Client: My target is an ImmA/IrrE family metallo-endopeptidase from Micrococcaceae: MTGPPSGLQRNTPKTYRRTRPDMYNPFTHAEALGLRVVLKDPGHGDDGWYDHQNRTIWLRPGMTYRAQRSTLAHEIVHHQYGDEPTHDPVWHAKREARCNRIAAHRLLKDVDPNDTAGITDMAEWCRIYDVLPWVITTHLERQASVA

My starting design is an 85-residue minibinder: MIESTVYRSDDGRYRVLLRDEEGPLPGFLYVDDDTAEKLAEQLREAARIYREQAERGDEDAEEYADQSALLEEAADRIEELAASR

Structure prediction before any mutation:
Amino acid sequence: MTGPPSGLQRNTPKTYRRTRPDMYNPFTHAEALGLRVVLKDPGHGDDGWYDHQNRTIWLRPGMTYRAQRSTLAHEIVHHQYGDEPTHDPVWHAKREARCNRIAAHRLLKDVDPNDTAGITDMAEWCRIYDVLPWVITTHLERQASVA
Amino acid sequence: MIESTVYRSDDGRYRVLLRDEEGPLPGFLYVDDDTAEKLAEQLREAARIYREQAERGDEDAEEYADQSALLEEAADRIEELAASR
């Protein structure tokens, strides 16, 4: 069905993964920052990892686009803060929380808090905004602490 | 633009993008020419993982199949460019 664009098209294409033009795109952001992004398993069940020495972000192969989008946004924050490996579990946890807060802000910054007031289904939230649940959880925790 | 595109950065490294950018100003993700085979191998391994997931037939199967195909195409393109040097 590739005729001229003047006709009515009844067949809607199946869902095809793409980042909406008005949403934060972490792949474009990583490109602008000069980061290398590779599809390699970080190990230990992790979805992503920032290799500080090589300025490289690893994304586990096999993730959906929404998982890649969410995970990459988190790892970019590690780069921007110059995070290096640490053996301190308290410091590690604090850095992870900061990266999650900043990533969630970027991923959802155009979301009006009032627009989410009636949504109680995590899957619906994730589908609408093309993110993983931790992004939503982080966003809601920020709203609660500001209230 | 939804096609896989490989281009070279100013320092001679290959980069993988989801578009047709072949311009002389690539800018940032770096893979040396001597690692092009390794990059292509990495992309094909990722594609295999996505293909196996697609064959399971869950609700994301179509997306996994699309990702697998794009990764194989990118690997093919990297190998073609590396061989032309």

How does it sit on the target?

Consultant: Every structure and outcome here is a prediction from a modelled interface, not a measurement. The binder's two helices cradle the target's P61 to Y65 stretch. From the first, Y50 and Q53 hydrogen-bond to that backbone, while I49, A46 and Q42 rest on target P61, L39 and K40, respectively. From the second, D60, E63 and Y64 surround target T64, and Q67 hydrogen-bonds to target M63 and Q68. On the binder's strands, I2 meets target Y16 and F28 meets target E31.

Client: How should the binder variant F28T/Y50K rank against the start?

Consultant: Far below it, in the prediction. Binder Y50 normally lies along target P61, G62 and M63, hydrogen-bonding to the G62 and M63 backbone and to Q68. Lysine probably cannot replace that ring, but the variant has no reliable placement, and F28T may share the blame.

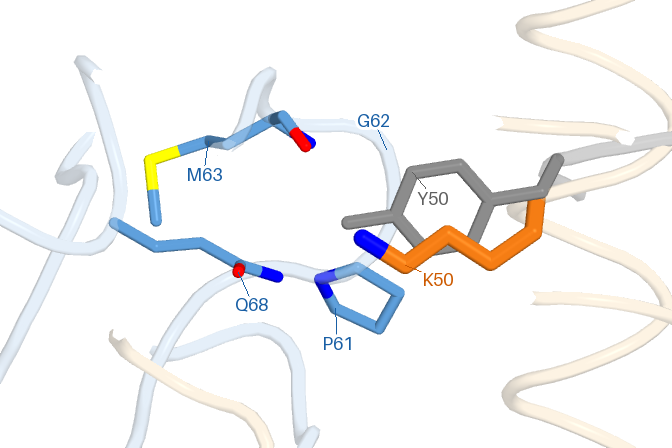
Y50K overlaid on the earlier pose beside target P61, G62, M63 and Q68, with the old side chain gray, the new one orange and the target's residues blue. Only one of the repeated predictions is pictured each time, with dashes for its possible hydrogen bonds; only those that persist from model to model count as bonds in the text.

Client: How would F28V/L29G change the interaction?

Consultant: It likely wouldn't change the predicted binding. Binder position 28 loses its contact with target E31, and both new residues only graze target V37. Elsewhere, binder P26 reaches target Y65 and binder D60 pairs with target R66, which may compensate.

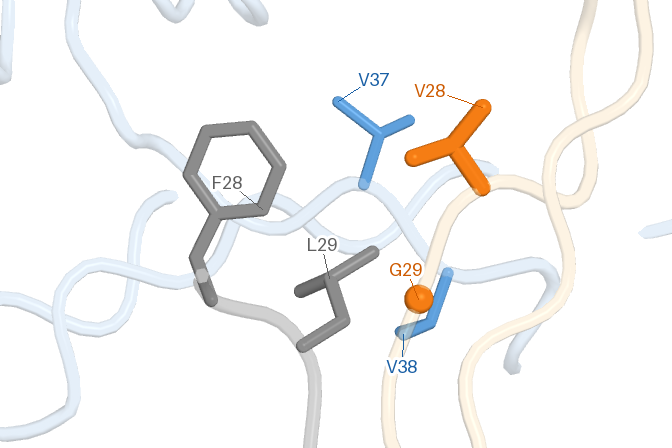
F28V/L29G near target V37 and V38, with the old binder overlaid on the new pose.

Client: What does L29M/Q42L do to the bound state?

Consultant: It is predicted to be greatly destabilised. At the start, binder L29 brushes target V37 and binder Q42 rests against target K40. Leucine may suit that charged neighbour poorly, but without a dependable pose, contacts cannot explain the loss or assign it to either mutation.

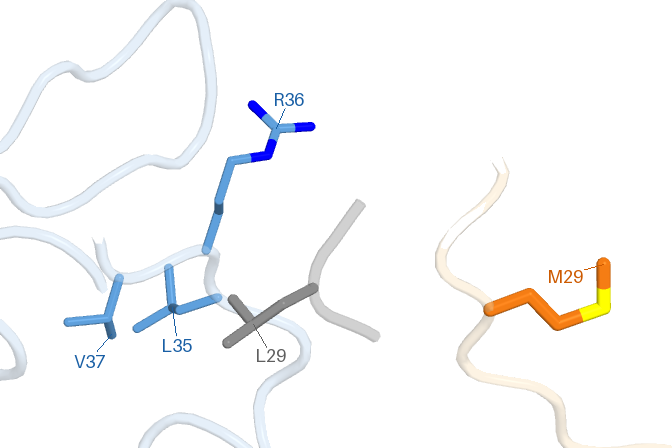
L29M overlaid on the earlier pose near target L35, R36 and V37.

Client: Where does Y30F/Y50F rank?

Consultant: About level with the start, as modelled. Binder F50 still covers target P61 and G62 but loses the tyrosine's hydrogen bonds. In the shifted pose, binder position 30, previously unengaged, pairs backbones with target V37 and lies against V38 and L39. A gain may be masking a loss.

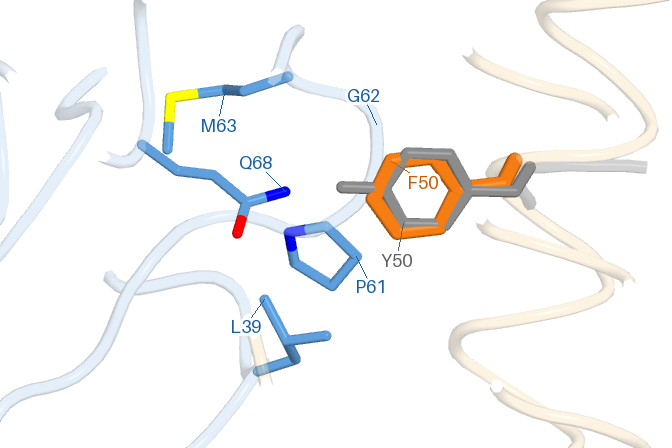
Y50F with target L39, P61, G62, M63 and Q68.

Client: Would Q67K alter the interaction?

Consultant: Little change is expected. Although the pose moves, binder K67 does what glutamine does, hydrogen-bonding to the target's M63 backbone and Q68 and leaning on Y65. Both side chains offer a donor on a flexible stem.

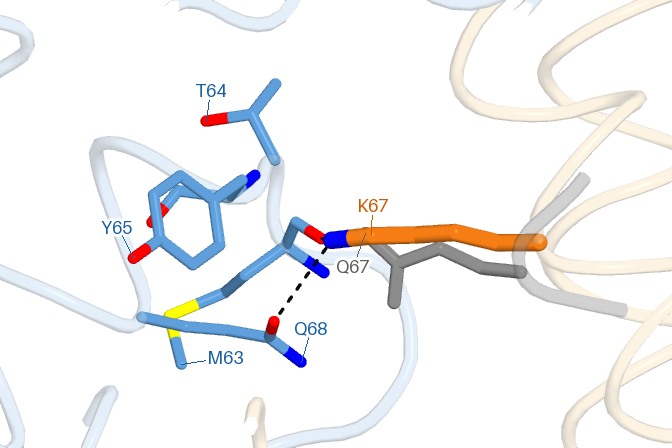
Q67K with target M63, T64, Y65 and Q68.

Client: And how does Q67R affect the bound state?

Consultant: The modelled complex is destabilised. Binder R67 keeps target Y65 and Q68 but misses the M63 backbone. The binder shifts, its Q42 leaving target K40 and its E63 no longer lying against target Y65. Arginine's broader tip may fit less well than lysine's.

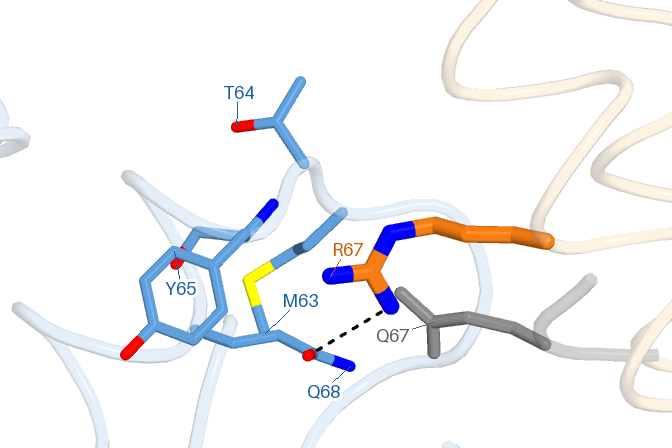
Q67R with target M63, T64, Y65 and Q68.

Client: How does R15Y/Y50I compare with the best design so far?

Consultant: It is predicted far below that design, which is still the start. Binder I50 only skims target P61 and G62, without the hydrogen bonds, and binder position 15 loses its faint touch on target E31. The Y50 variants together suggest that an aromatic ring matters, though each includes another mutation.

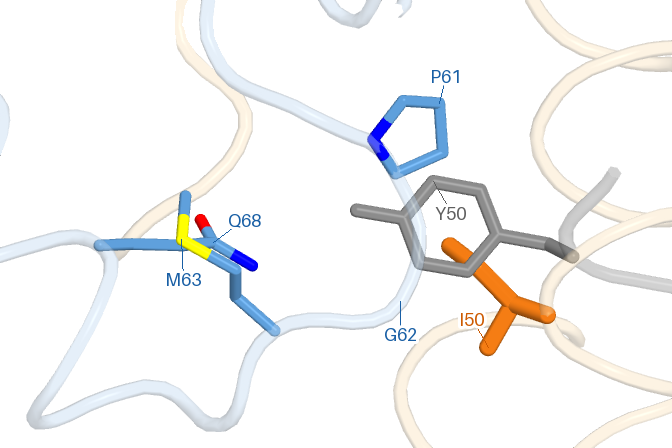
Y50I with target P61, G62, M63 and Q68.

Client: What would L17K/A46P do to binding?

Consultant: Computed binding stays about the same. Binder K17 turns a slight contact with target E31 into a salt bridge, and binder P46 reaches target P61 as well as L39. However, binder Y50 slips off target P61, perhaps cancelling those gains.

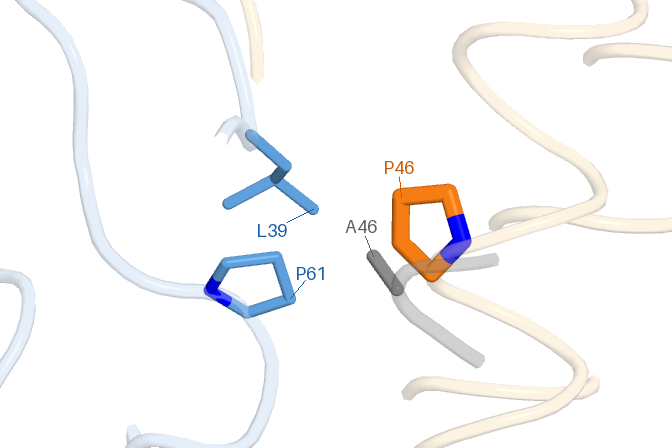
A46P with target L39 and P61.

Client: How would you characterise the impact of Y7W/Y64E?

Consultant: It destabilises the predicted bound state. Binder position 7 loses its light contact with target E31, and binder E64 leaves target T64, merely brushing G62. Binder Q67 also loses its hydrogen bonds to target M63 and Q68. The missing ring at binder position 64 is a plausible cause, but this pair doesn't isolate it.

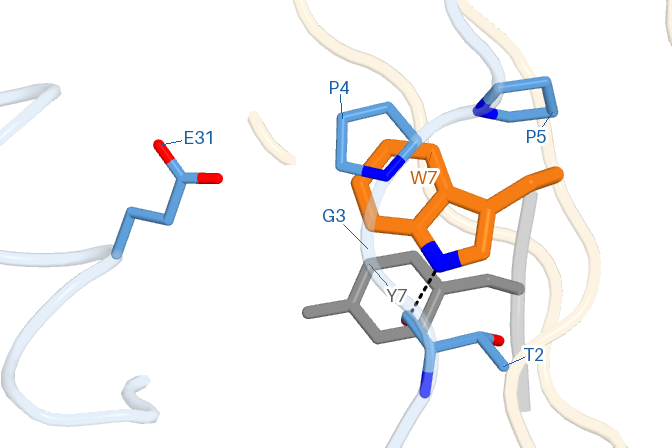
Y7W with target T2, G3, P4, P5 and E31.

Client: Where would you place D32E?

Consultant: Level with the start in predicted binding. The longer acid forms a salt bridge with target K40, where aspartate has no steady partner. Binder Q42 loses that same lysine, so this may amount to an exchange.

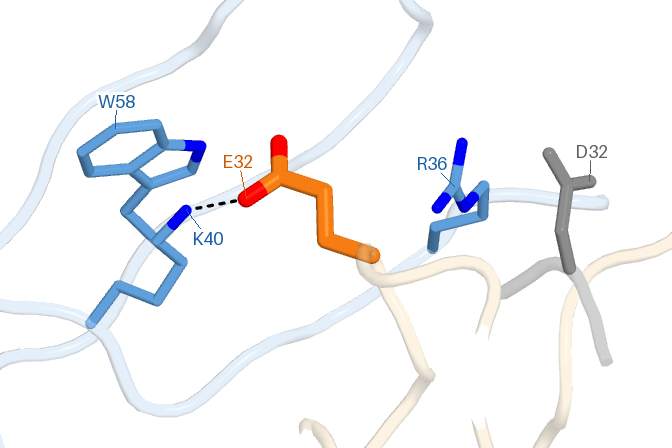
D32E near target R36, K40 and W58, with the old binder overlaid on the new pose.

Client: How would Q42R/Q67P change the interaction?

Consultant: It is expected to weaken it greatly. Binder R42 puts a positive charge beside target K40. Binder P67 cannot donate hydrogen bonds, and it leaves target M63, Y65 and Q68 for Y16. Binder E63 also loses target T64 and the Y65 backbone. Charge repulsion and a proline-distorted helix could both contribute.

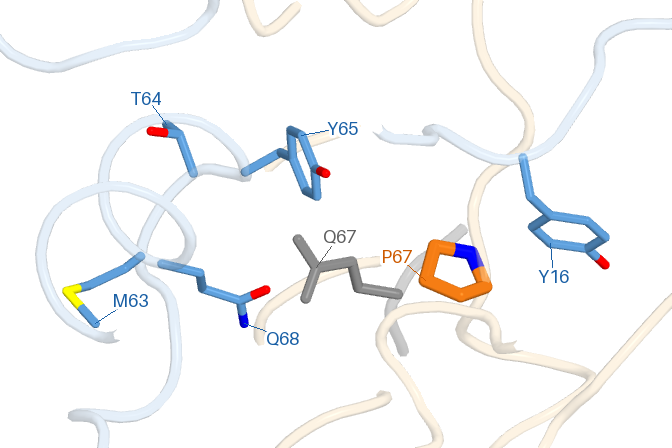
Q67P with target Y16, M63, T64, Y65 and Q68.

Client: What is the effect of I2L on the complex?

Consultant: Its computed stability is essentially unaltered. Binder position 2 trades packing against target Y16 for a glancing contact with R18, suggesting that the original contact contributes little.

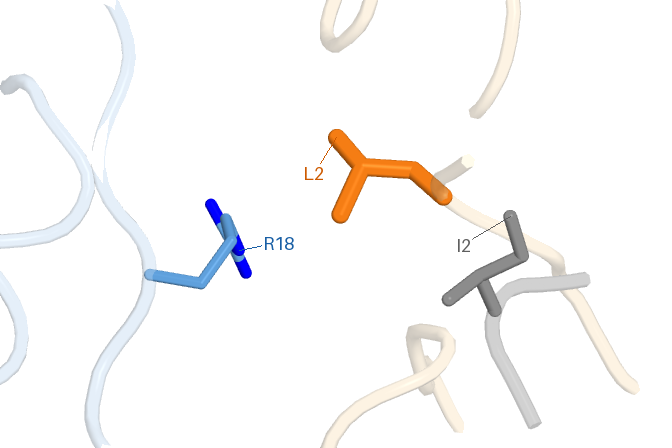
I2L near target R18, with the old binder overlaid on the new pose.

Client: How should A46Y be ranked?

Consultant: Roughly level with the start, by prediction. Binder Y46 hydrogen-bonds to the target's L39 backbone and covers L39 and P61. The pose adjusts, however, taking binder I49 off target P61 and binder Q42 off target K40. The larger residue seems to be accommodated at its neighbours' expense.

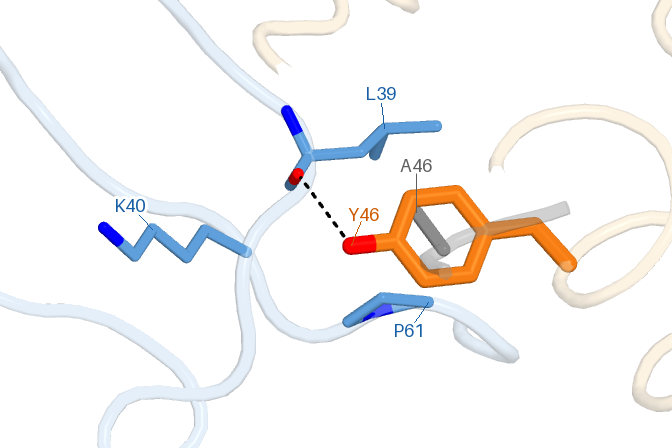
A46Y with target L39, K40 and P61.

Client: What happens to the interaction with R13Y/I49Y?

Consultant: It is predicted to weaken sharply. Removing binder R13 from beside target R36 might relieve repulsion, while tyrosine might crowd the place where binder I49 meets target P61. No trustworthy pose emerges, so the cause stays unresolved.

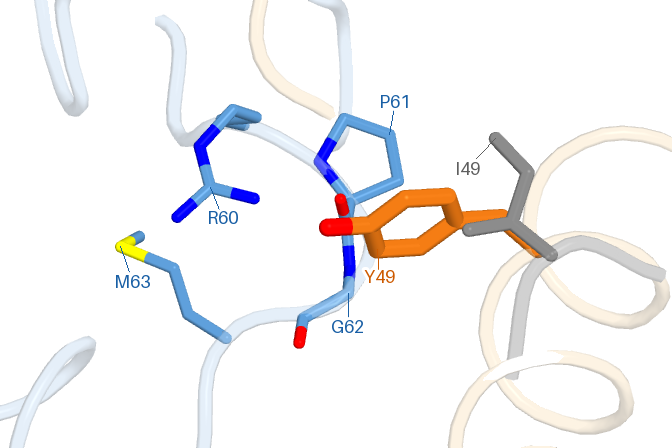
I49Y overlaid on the earlier pose near target R60, P61, G62 and M63.

Client: How does the bound state respond to Y64M?

Consultant: It is destabilised in the model. Binder M64 still touches target T64, but binder E63 and Q67 stop packing against target Y65, and Q67 loses its bond to the target's M63 backbone. As Y7W/Y64E also suggests, the tyrosine may hold neighbouring helix residues in place.

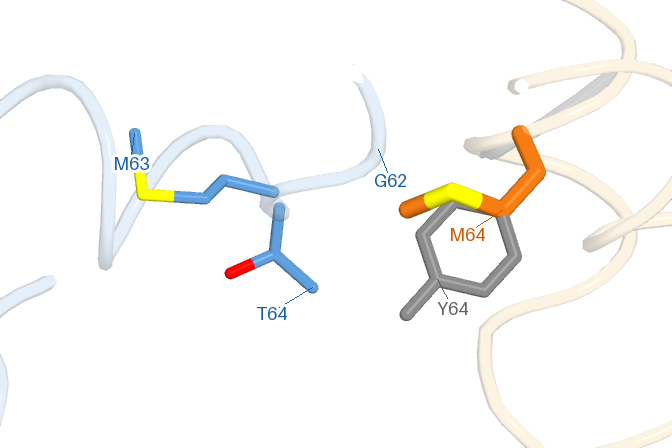
Y64M with target G62, M63 and T64.

Client: Where does V16A rank against the best design so far?

Consultant: Above it in predicted binding, so V16A is carried forward. Neither valine nor alanine at this strand position makes steady contact with the target. The binder resettles, with its L29 against target V38 and its Y30 pairing backbones with target L39. That apparently outweighs binder R15 approaching the like-charged target R36, and binder Q42 and Q67 losing their respective links to target K40 and Q68. The smaller side chain may help indirectly, by letting the sheet settle differently.

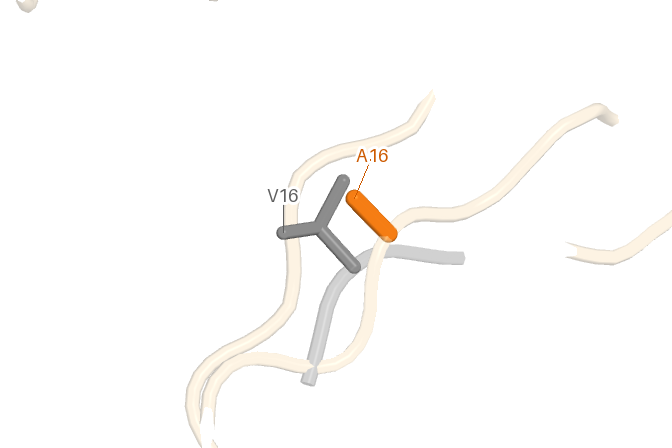
V16A with the old binder overlaid on the new pose and no target residue near enough to draw.

Client: On that background, how would E63A change the interaction?

Consultant: The prediction is a large weakening. In the V16A design, binder E63 lies against target Y16, T64 and Y65 and hydrogen-bonds to the Y65 backbone. Alanine keeps none of this, and binder Y30 and D60 lose their respective holds on target L39 and T64. A carboxylate probably suits the exposed backbone NH where the target's helix begins.

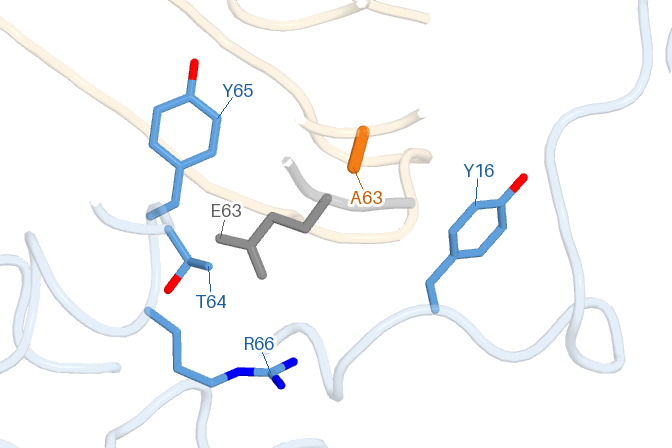
E63A with target Y16, T64, Y65 and R66.

Client: What impact does adding D20M/R77E to the V16A design have on the bound state?

Consultant: It is predicted to be stabilised, and both mutations are kept. Binder D20, in a loop, has no steady partner, whereas methionine nestles against target F27 and Y65, aromatic rings that suit a flexible nonpolar chain. Binder L29 also gains target L59, although binder E63 loses some packing. Binder position 77 makes no steady contact before or after. M20 is therefore the likelier contributor, but no variant separates the two.

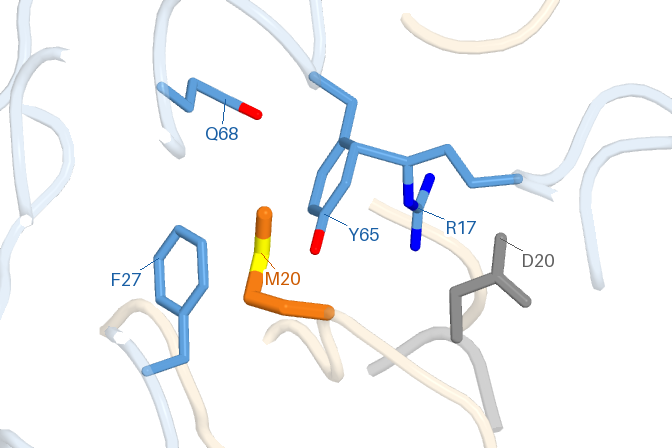
D20M near target R17, F27, Y65 and Q68, with the old binder overlaid on the new pose.

Client: Which design comes out best overall?

Consultant: V16A/D20M/R77E, predicted to bind far better than the start: MIESTVYRSDDGRYRALLRMEEGPLPGFLYVDDDTAEKLAEQLREAARIYREQAERGDEDAEEYADQSALLEEAADEIEELAASR

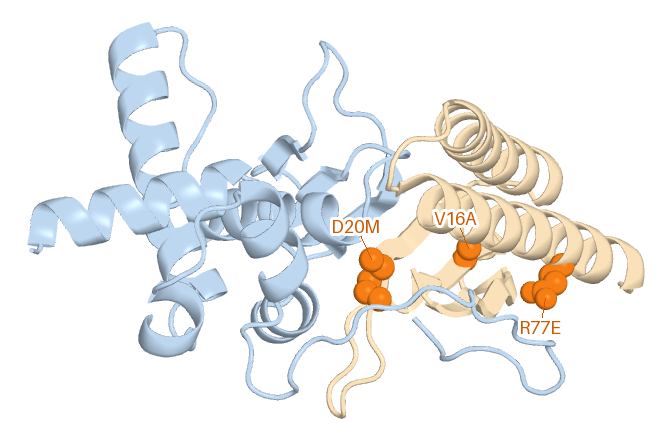
The final complex, with the target pale blue, the binder pale orange and the side chains of V16A/D20M/R77E as orange spheres.

Client: So what does this target want from a binder?

Consultant: The predictions favor a close grip on the target's P61 to Y65 stretch. That means an aromatic residue at binder position 50, where tyrosine also bonds to the target backbone, glutamate at 63 for the backbone of target Y65, and tyrosine at 64 against target T64. Binder A46 and I49 cover target P61, binder Q53 bonds to target G62, and binder D60 pairs with target R66.

They also favor extending that grip. With alanine at binder position 16, the best design pairs its Y30 backbone with target V37 and L39 and its D32 with target R36. Nonpolar binder residues M20 and L29 meet the target's patch of F27, L59 and Y65.

The predictions argue against trimming binder E63, replacing Y64, or putting arginine at 67, although Q67 is not among the best design's main contacts. Nonaromatic residues at 50, proline at 67, tyrosine at 49 and leucine or arginine at 42 are also suspect, though seen only in paired mutations. An added salt bridge or hydrogen bond often brings no predicted gain when another contact slips, so judge each mutation across the whole interface.